# A nanobody against a DUF2493 domain-containing protein

A methionine on a helix marks this site on a DUF2493 domain-containing protein from Coprobacillaceae. A short loop links the helix to a strand bearing two isoleucines, forming a largely nonpolar patch with polar edges. Nothing here has been assayed: all structures and effects on binding are model predictions.

Target sequence: MAKVVIAGPRNFTNKEFIFSKLLELEILYHDGKDWTEIVEGGAKGVDTIAKQYAEEFSYPLKEFPADWDKYGKSAGPLRNQQMAEYSDVLIAFYNGSRGTSNIIKQAMQHGLTIHIIPIQ

Starting nanobody sequence: QVQLVESGGALVQPGGSLRLSCAASGFTLYGAEVRWYRQAPGKEREWVAGMDVQYDIISYEDSVKGRFTISRDDARNTVYLQMNSLKPEDTAVYYCNVYLRRRYWGQGTQVTVSS

The predicted pose of the binder on its target:
């Protein structure tokens, strides 16, 4: 049983690429555990496509939106901490962005298995 | 056979420095995630620092930031933890943990910081 965080930049919207990588990892690298839930942060880009993946492949979805009104600049990191505490696996579509770097670091701290998929 | 061996633990005075090594055999560390943990007597094992070897993404637990530095030597297939400004609270057995398709643990190396 594995809860899987899917994270990446707000400006990466290549659905076909994201779906192909998620399918590949689901088949080949699920760490001996079936995926039971998709987790995403409610942002545009990769998070939105992760939601679409859960809908199209009938996974339960858990969304952790950032509360910018309450926490301001800390909302993103706080949301990322919540996802890391909840989940077992991180799949990060990574181009060096600060937000994606933050969830990767949180995943290290919370003992998640991490798969980094490079993108432009 | 896959093996991780930690070394470099010693008895040091407060304010001293040590460098721990985690040497891997049976597989290459390239593409791996390396994490350092420590366990003090009577406490749970806690995460200290982590590195993704391929992308050089490095993170530290808050109490060691600025004092500890994780690094690597690809030619020796080894990851290091440089520990400066050591405090008695840093006394623990230090463990190397590596993930590459599977998770591997070393046997640990003892660090003692005492007057």
């Amino acid at each position: 049983m594995a809860k899987v965080v899917i994270a990446g930049p707000r400006n990466f919207t290549n659905k076909e690429f994201i779906f192909s990588k998620l399918l590949e990892l689901e088949i080949l690298y699920h760490d001996g555990k079936d995926w039971t839930e998709i987790v995403e942060g409610g942002a545009k880009g990769v998070d939105t496509i992760a939601k679409q993946y859960a809908e199209e492949f009938s996974y339960p979805l858990k969304e952790f939106p950032a509360d910018w009104d309450k926490y301001g600049k800390s909302a993103g990191p706080l949301r990322n901490q919540q996802m890391a505490e909840y989940s077992d696996v991180l799949i990060a579509f990574y181009n060096g962005s600060r937000g994606t770097s933050n969830i990767i670091k949180q995943a290290m701290q919370h003992g998640l298995t991490i798969h980094i998929i490079p993108i432009q | 056979q896959v093996q991780l061996v930690e070394s470099g633990g010693a008895l040091v005075q407060p304010g001293g420095s040590l460098r721990l090594s985690c040497a891997a055999s049976g597989f290459t560390l390239y593409g791996a995630e390396v994490r350092w943990y420590r366990q003090a007597p009577g406490k749970e094992r806690e995460w200290v620092a982590g590195m993704d070897v391929q992308y050089d993404i490095i993170s530290y637990e808050d109490s060691v930031k600025g004092r500890f530095t994780i690094s690597r030597d690809d030619a020796r297939n080894t990851v290091y933890l440089q520990m400066n400004s050591l405090k008695p609270e840093d006394t623990a057995v230090y463990y190397c943990n590596v993930y590459l398709r599977r998770r591997y643990w070393g046997q640990g190396t003892q660090v003692t910081v005492s007057s």

Numbering is sequential along each chain, not by an antibody scheme. Each variant alters the incumbent, the best binder so far, and is compared with it.

Initially, the binder's Trp47 covers target Met108 and Gln109, and its Arg35 hydrogen-bonds to the backbone of target Leu112. CDR2 spans helix and strand, while CDR3 meets target Thr113.

## The surface facing Met108 and the adjoining strand

M51F replaces a CDR2 methionine that grazes target Met108. Predicted binding is far weaker than the incumbent's. The variant cannot be placed reliably on the target; a rigid ring may distort CDR2.

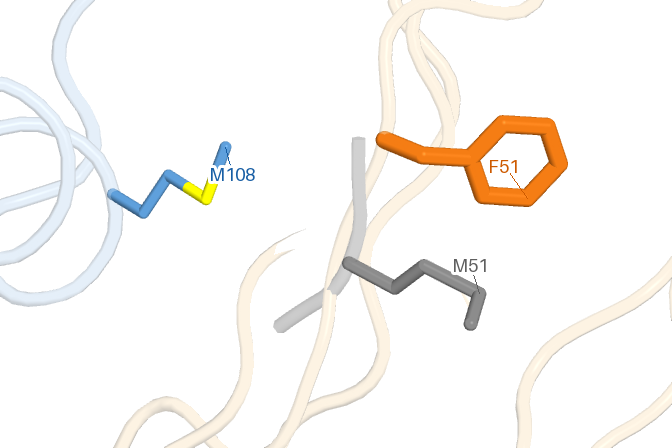
M51F near target Met108, with the old side chain gray, the new one orange and target residues blue. Only one of the repeated predictions is pictured each time, with dashes for its possible hydrogen bonds; the discussion ignores those that don't recur across predictions.

E33P and Y99R replace CDR1's Glu33, which brushes target Leu112 and Ile114, and CDR3's Tyr99, which rests on target Thr113. This variant seems to bind much less strongly in the model. No dependable pose emerges, and either proline's backbone constraint or the lost ring could be responsible.

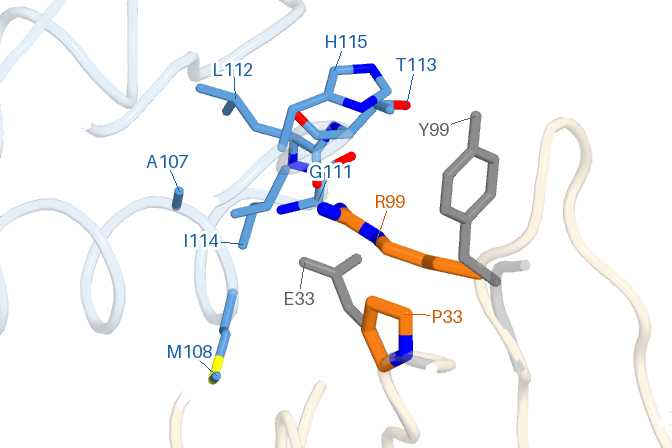
E33P and Y99R, overlaid on the incumbent's pose, near target Leu112, Thr113 and Ile114.

E33L and Y99F alter the same pair, removing a carboxylate near target Ile114 and a hydroxyl near target Thr113. The computed consequence for complex formation is a large loss. The pose is uncertain; one or both polar groups may matter.

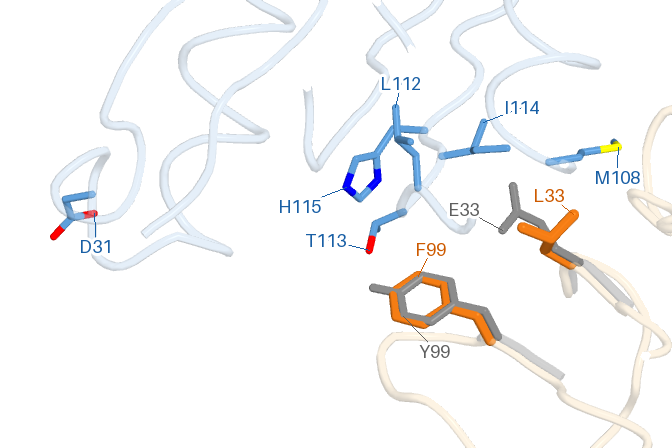
E33L and Y99F beside target Leu112, Thr113 and Ile114.

E33F alone puts a ring where glutamate skims target Leu112 and Ile114. The predicted interaction is severely undermined. With no reliable pose, this isolated substitution suggests that a bulky hydrophobe suits position 33 poorly, despite its nonpolar neighbours.

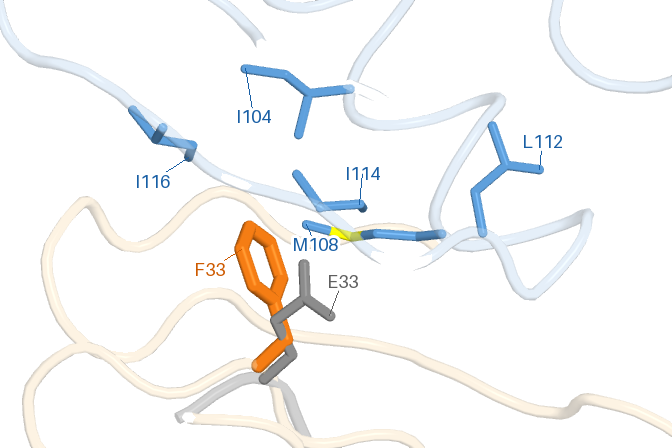
E33F near target Met108, Leu112 and Ile114.

E33V and D52F replace that glutamate and the CDR2 aspartate lying against target Ile116. With both included, the binder is expected to fall far short of the incumbent. Its placement is unresolved, and the two lost acids cannot be judged separately.

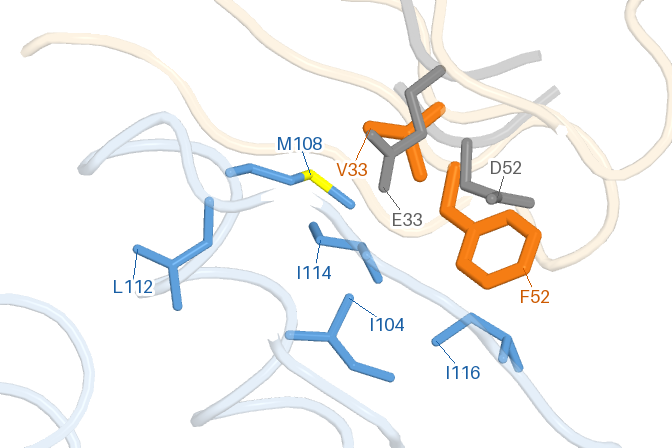
E33V and D52F near target Leu112, Ile114 and Ile116.

G50K adds a long, charged side chain where CDR2's glycine just reaches target Met108. Modelled binding strength is far below the incumbent's. No convincing complex forms, probably because there is little room facing the helix.

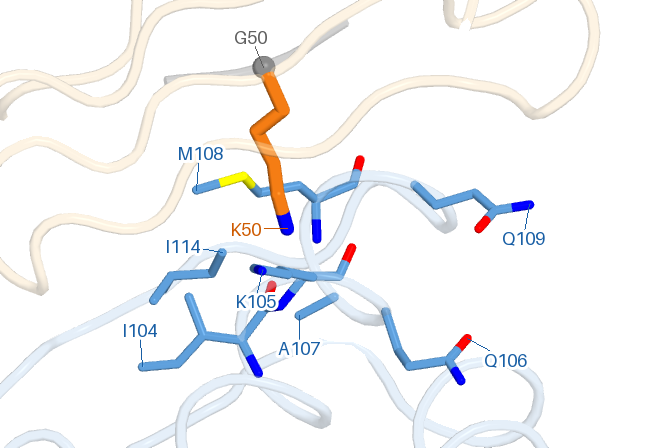
G50K, overlaid on the incumbent's pose, near target Ile104, Met108 and Ile114.

## CDR3 and CDR2 across the site

R101A and R103L remove two CDR3 arginines: the first has no steady target contact, and the second lightly touches target Gly111, Leu112 and Thr113. The variant is predicted to bind much less strongly. It has no trustworthy pose, which such sparse contacts do not explain.

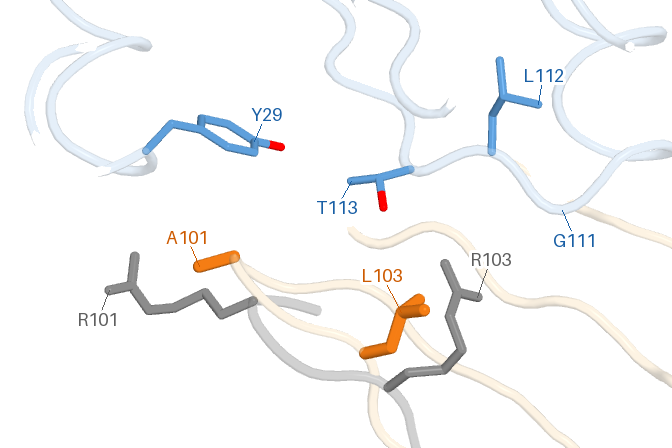
R101A and R103L with target Tyr29, Gly111, Leu112 and Thr113.

D52E and S59N lengthen two polar CDR2 residues, which lie against target Ile116 and Lys105, respectively. The computed effect on complex formation is a gain, and the variant becomes the incumbent. Glu52 keeps target Ile116, while Asn59 reaches both Lys105 and Met108.

Elsewhere, binder Tyr55 gains target Pro118, and the backbone of binder Tyr60 hydrogen-bonds to target Lys105. Binder Ile57 trades target Lys105 and Met108 for Ile116. The added reach may seat CDR2 better, though neither substitution can be credited alone.

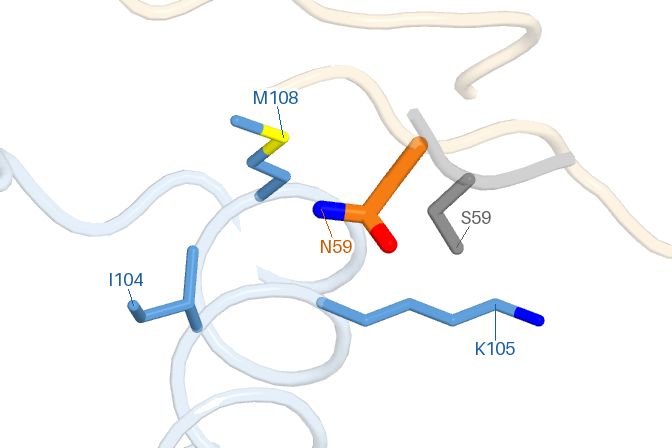
S59N beside target Ile104, Lys105 and Met108.

G50F and Y99H replace the glycine near target Met108 and the tyrosine on target Thr113. The modelled interaction is badly undermined. The pose is unreliable; crowding at position 50 would agree with G50K, but histidine may also contribute.

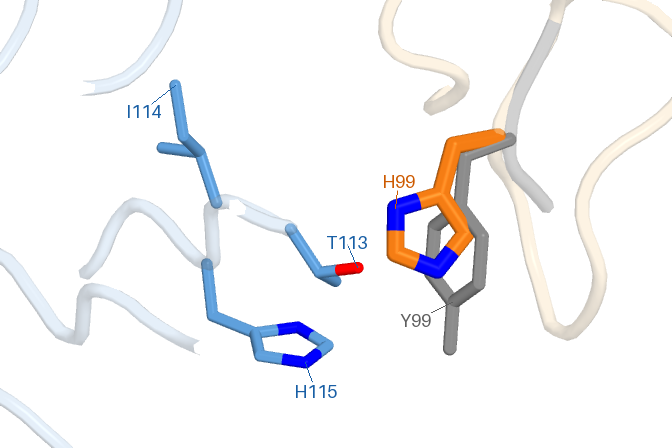
Y99H, overlaid on the incumbent's pose, near target Thr113, Ile114 and His115.

Y55F and I57M change CDR2's Tyr55, which covers target Ile116 and Pro118, and Ile57, which contacts target Tyr94 and Ile116. This binder is expected to trail the incumbent by a wide margin. It finds no credible pose, perhaps for want of the hydroxyl or isoleucine's branched shape.

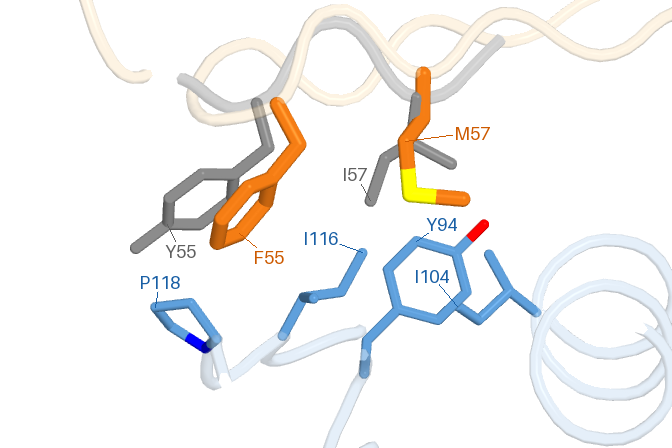
Y55F and I57M near target Tyr94, Ile104, Ile116 and Pro118.

## CDR1 and the helix-facing side of CDR2

R35Q and N59K replace Arg35, which contacts target Gly111 and bonds to the Leu112 backbone, and Asn59, which lies on target Lys105 and Met108. Predicted binding strength is lower than the incumbent's. Gln35 touches target Met108 but lacks the backbone bond. Lys59 keeps asparagine's contacts and hydrogen-bonds to target Ser101, while binder Arg103 shifts its hydrogen bond from target Thr113 to the Gly111 backbone. Losing the Leu112 bond, or placing a positive charge beside Lys105, may outweigh the additions.

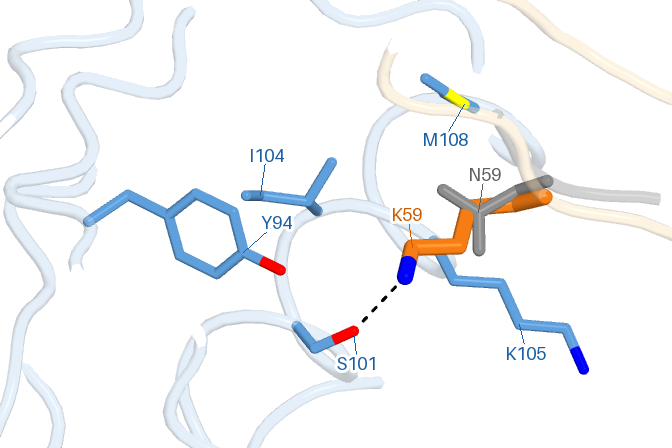
N59K near target Ser101, Lys105 and Met108.

E33D and R101G shorten Glu33, which now contacts target Thr113 and hydrogen-bonds to the Ile114 backbone, and remove Arg101, which grazes target Tyr29 and Asp31. The variant seems to bind far more strongly in the model and becomes the incumbent. Asp33 only brushes target Ile114, Gly101 has no steady contact, and binder Arg35 gains target Met108. The hydrogen bonds from binder Tyr60 and Arg103 disappear, so contacts do not explain the gain. A shorter acid may fit better, or glycine may ease the CDR3 turn.

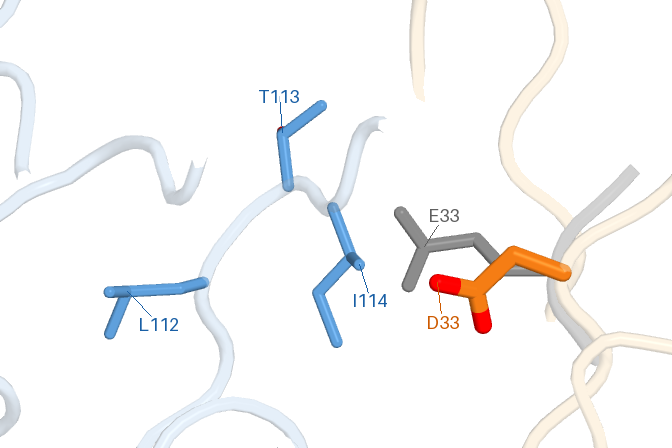
E33D beside target Leu112, Thr113 and Ile114.

I57L moves the branch point of a side chain now nestled among target Tyr94, Ile104 and Ile116. The predicted consequence for complex formation is a large loss. Leu57 misses target Ile104, and binder Glu52 loses target Ile114. Shape, beyond hydrophobicity, appears to matter here.

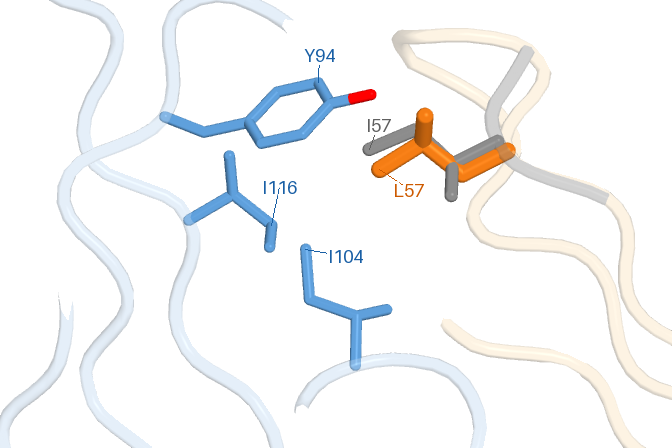
I57L among target Tyr94, Ile104 and Ile116.

R35T shortens the arginine that lies along target Met108 and bonds to the Leu112 backbone. The computed interaction is greatly undermined. No reliable pose remains; threonine, like glutamine, presumably cannot reach that backbone.

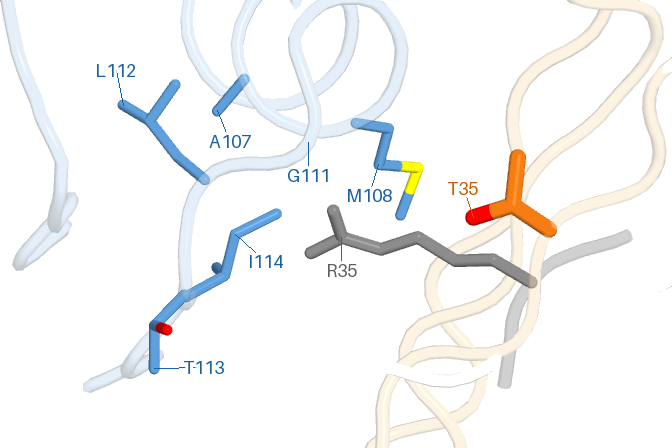
R35T near target Met108, Gly111 and Leu112.

G50R and N59Y enlarge the glycine skimming target Met108 and the asparagine against target Lys105 and Met108. With both present, the binder is predicted to underperform the incumbent substantially. Its placement is uncertain, again consistent with crowding at position 50, although tyrosine's part is unknown.

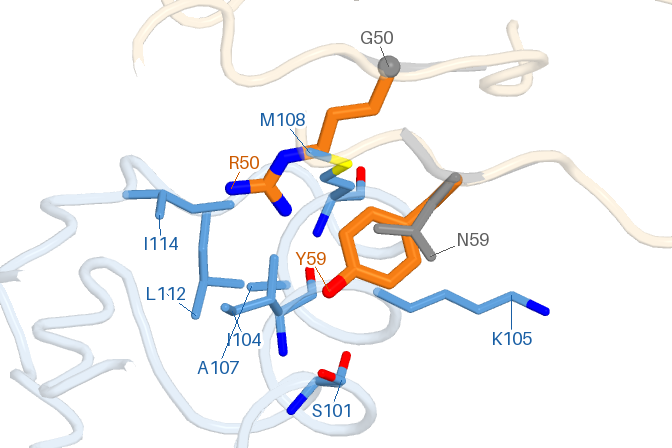
G50R and N59Y, overlaid on the incumbent's pose, near target Ile104, Lys105 and Met108.

T28S removes a methyl group from a CDR1 residue with no steady target contact. Modelled binding strength is higher, and this variant becomes the incumbent. Ser28 also stays clear of the target, but binder Arg103 regains its hydrogen bond to target Thr113, suggesting an indirect effect.

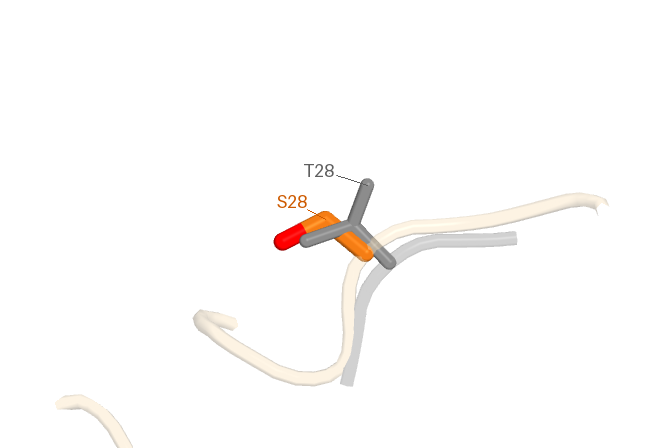
T28S, with no target residue close enough to be drawn.

## What the target wants

The best design carries T28S, E33D, D52E, S59N and R101G. It has a confidently modelled interface and is predicted to bind far better than the starting nanobody.

Final sequence: QVQLVESGGALVQPGGSLRLSCAASGFSLYGADVRWYRQAPGKEREWVAGMEVQYDIINYEDSVKGRFTISRDDARNTVYLQMNSLKPEDTAVYYCNVYLGRRYWGQGTQVTVSS

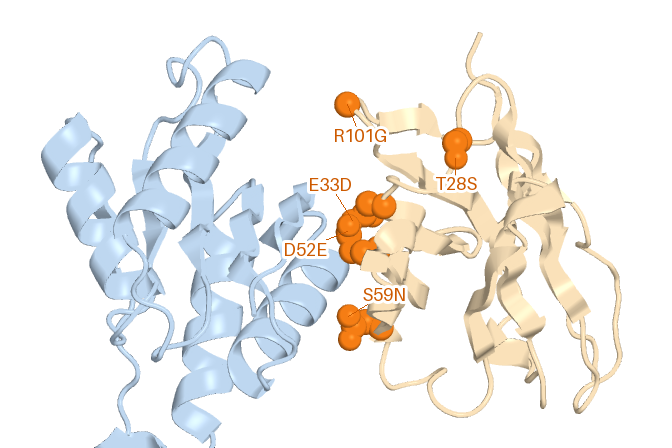
The final complex, with the target pale blue, the binder pale orange and changed side chains as orange spheres.

The predictions favor nonpolar cover for the target's helix and strand: binder Ile57 among Tyr94, Ile104 and Ile116, binder Tyr55 over Ile116 and Pro118, and binder Trp47 on Met108 and Gln109. The best design adds modestly sized polar residues, with Glu52 against target Ile114 and Ile116 and Asn59 against target Lys105 and Met108.

At the edges, they favor a long hydrogen-bond donor, binder Arg35, reaching the target's Leu112 backbone, and binder Tyr99 and Arg103 at target Thr113. In the framework, Glu61 hydrogen-bonds to target Gln109 and Asp62 forms a salt bridge with target Lys105, though neither they nor Trp47 are varied.

They also favor an acid at binder position 33, with Asp33 and Gly101 supported only as a pair, and serine at 28. They argue against large side chains at 50, phenylalanine at 51, hydrophobes at 33, shortening Arg35 and reshaping Ile57.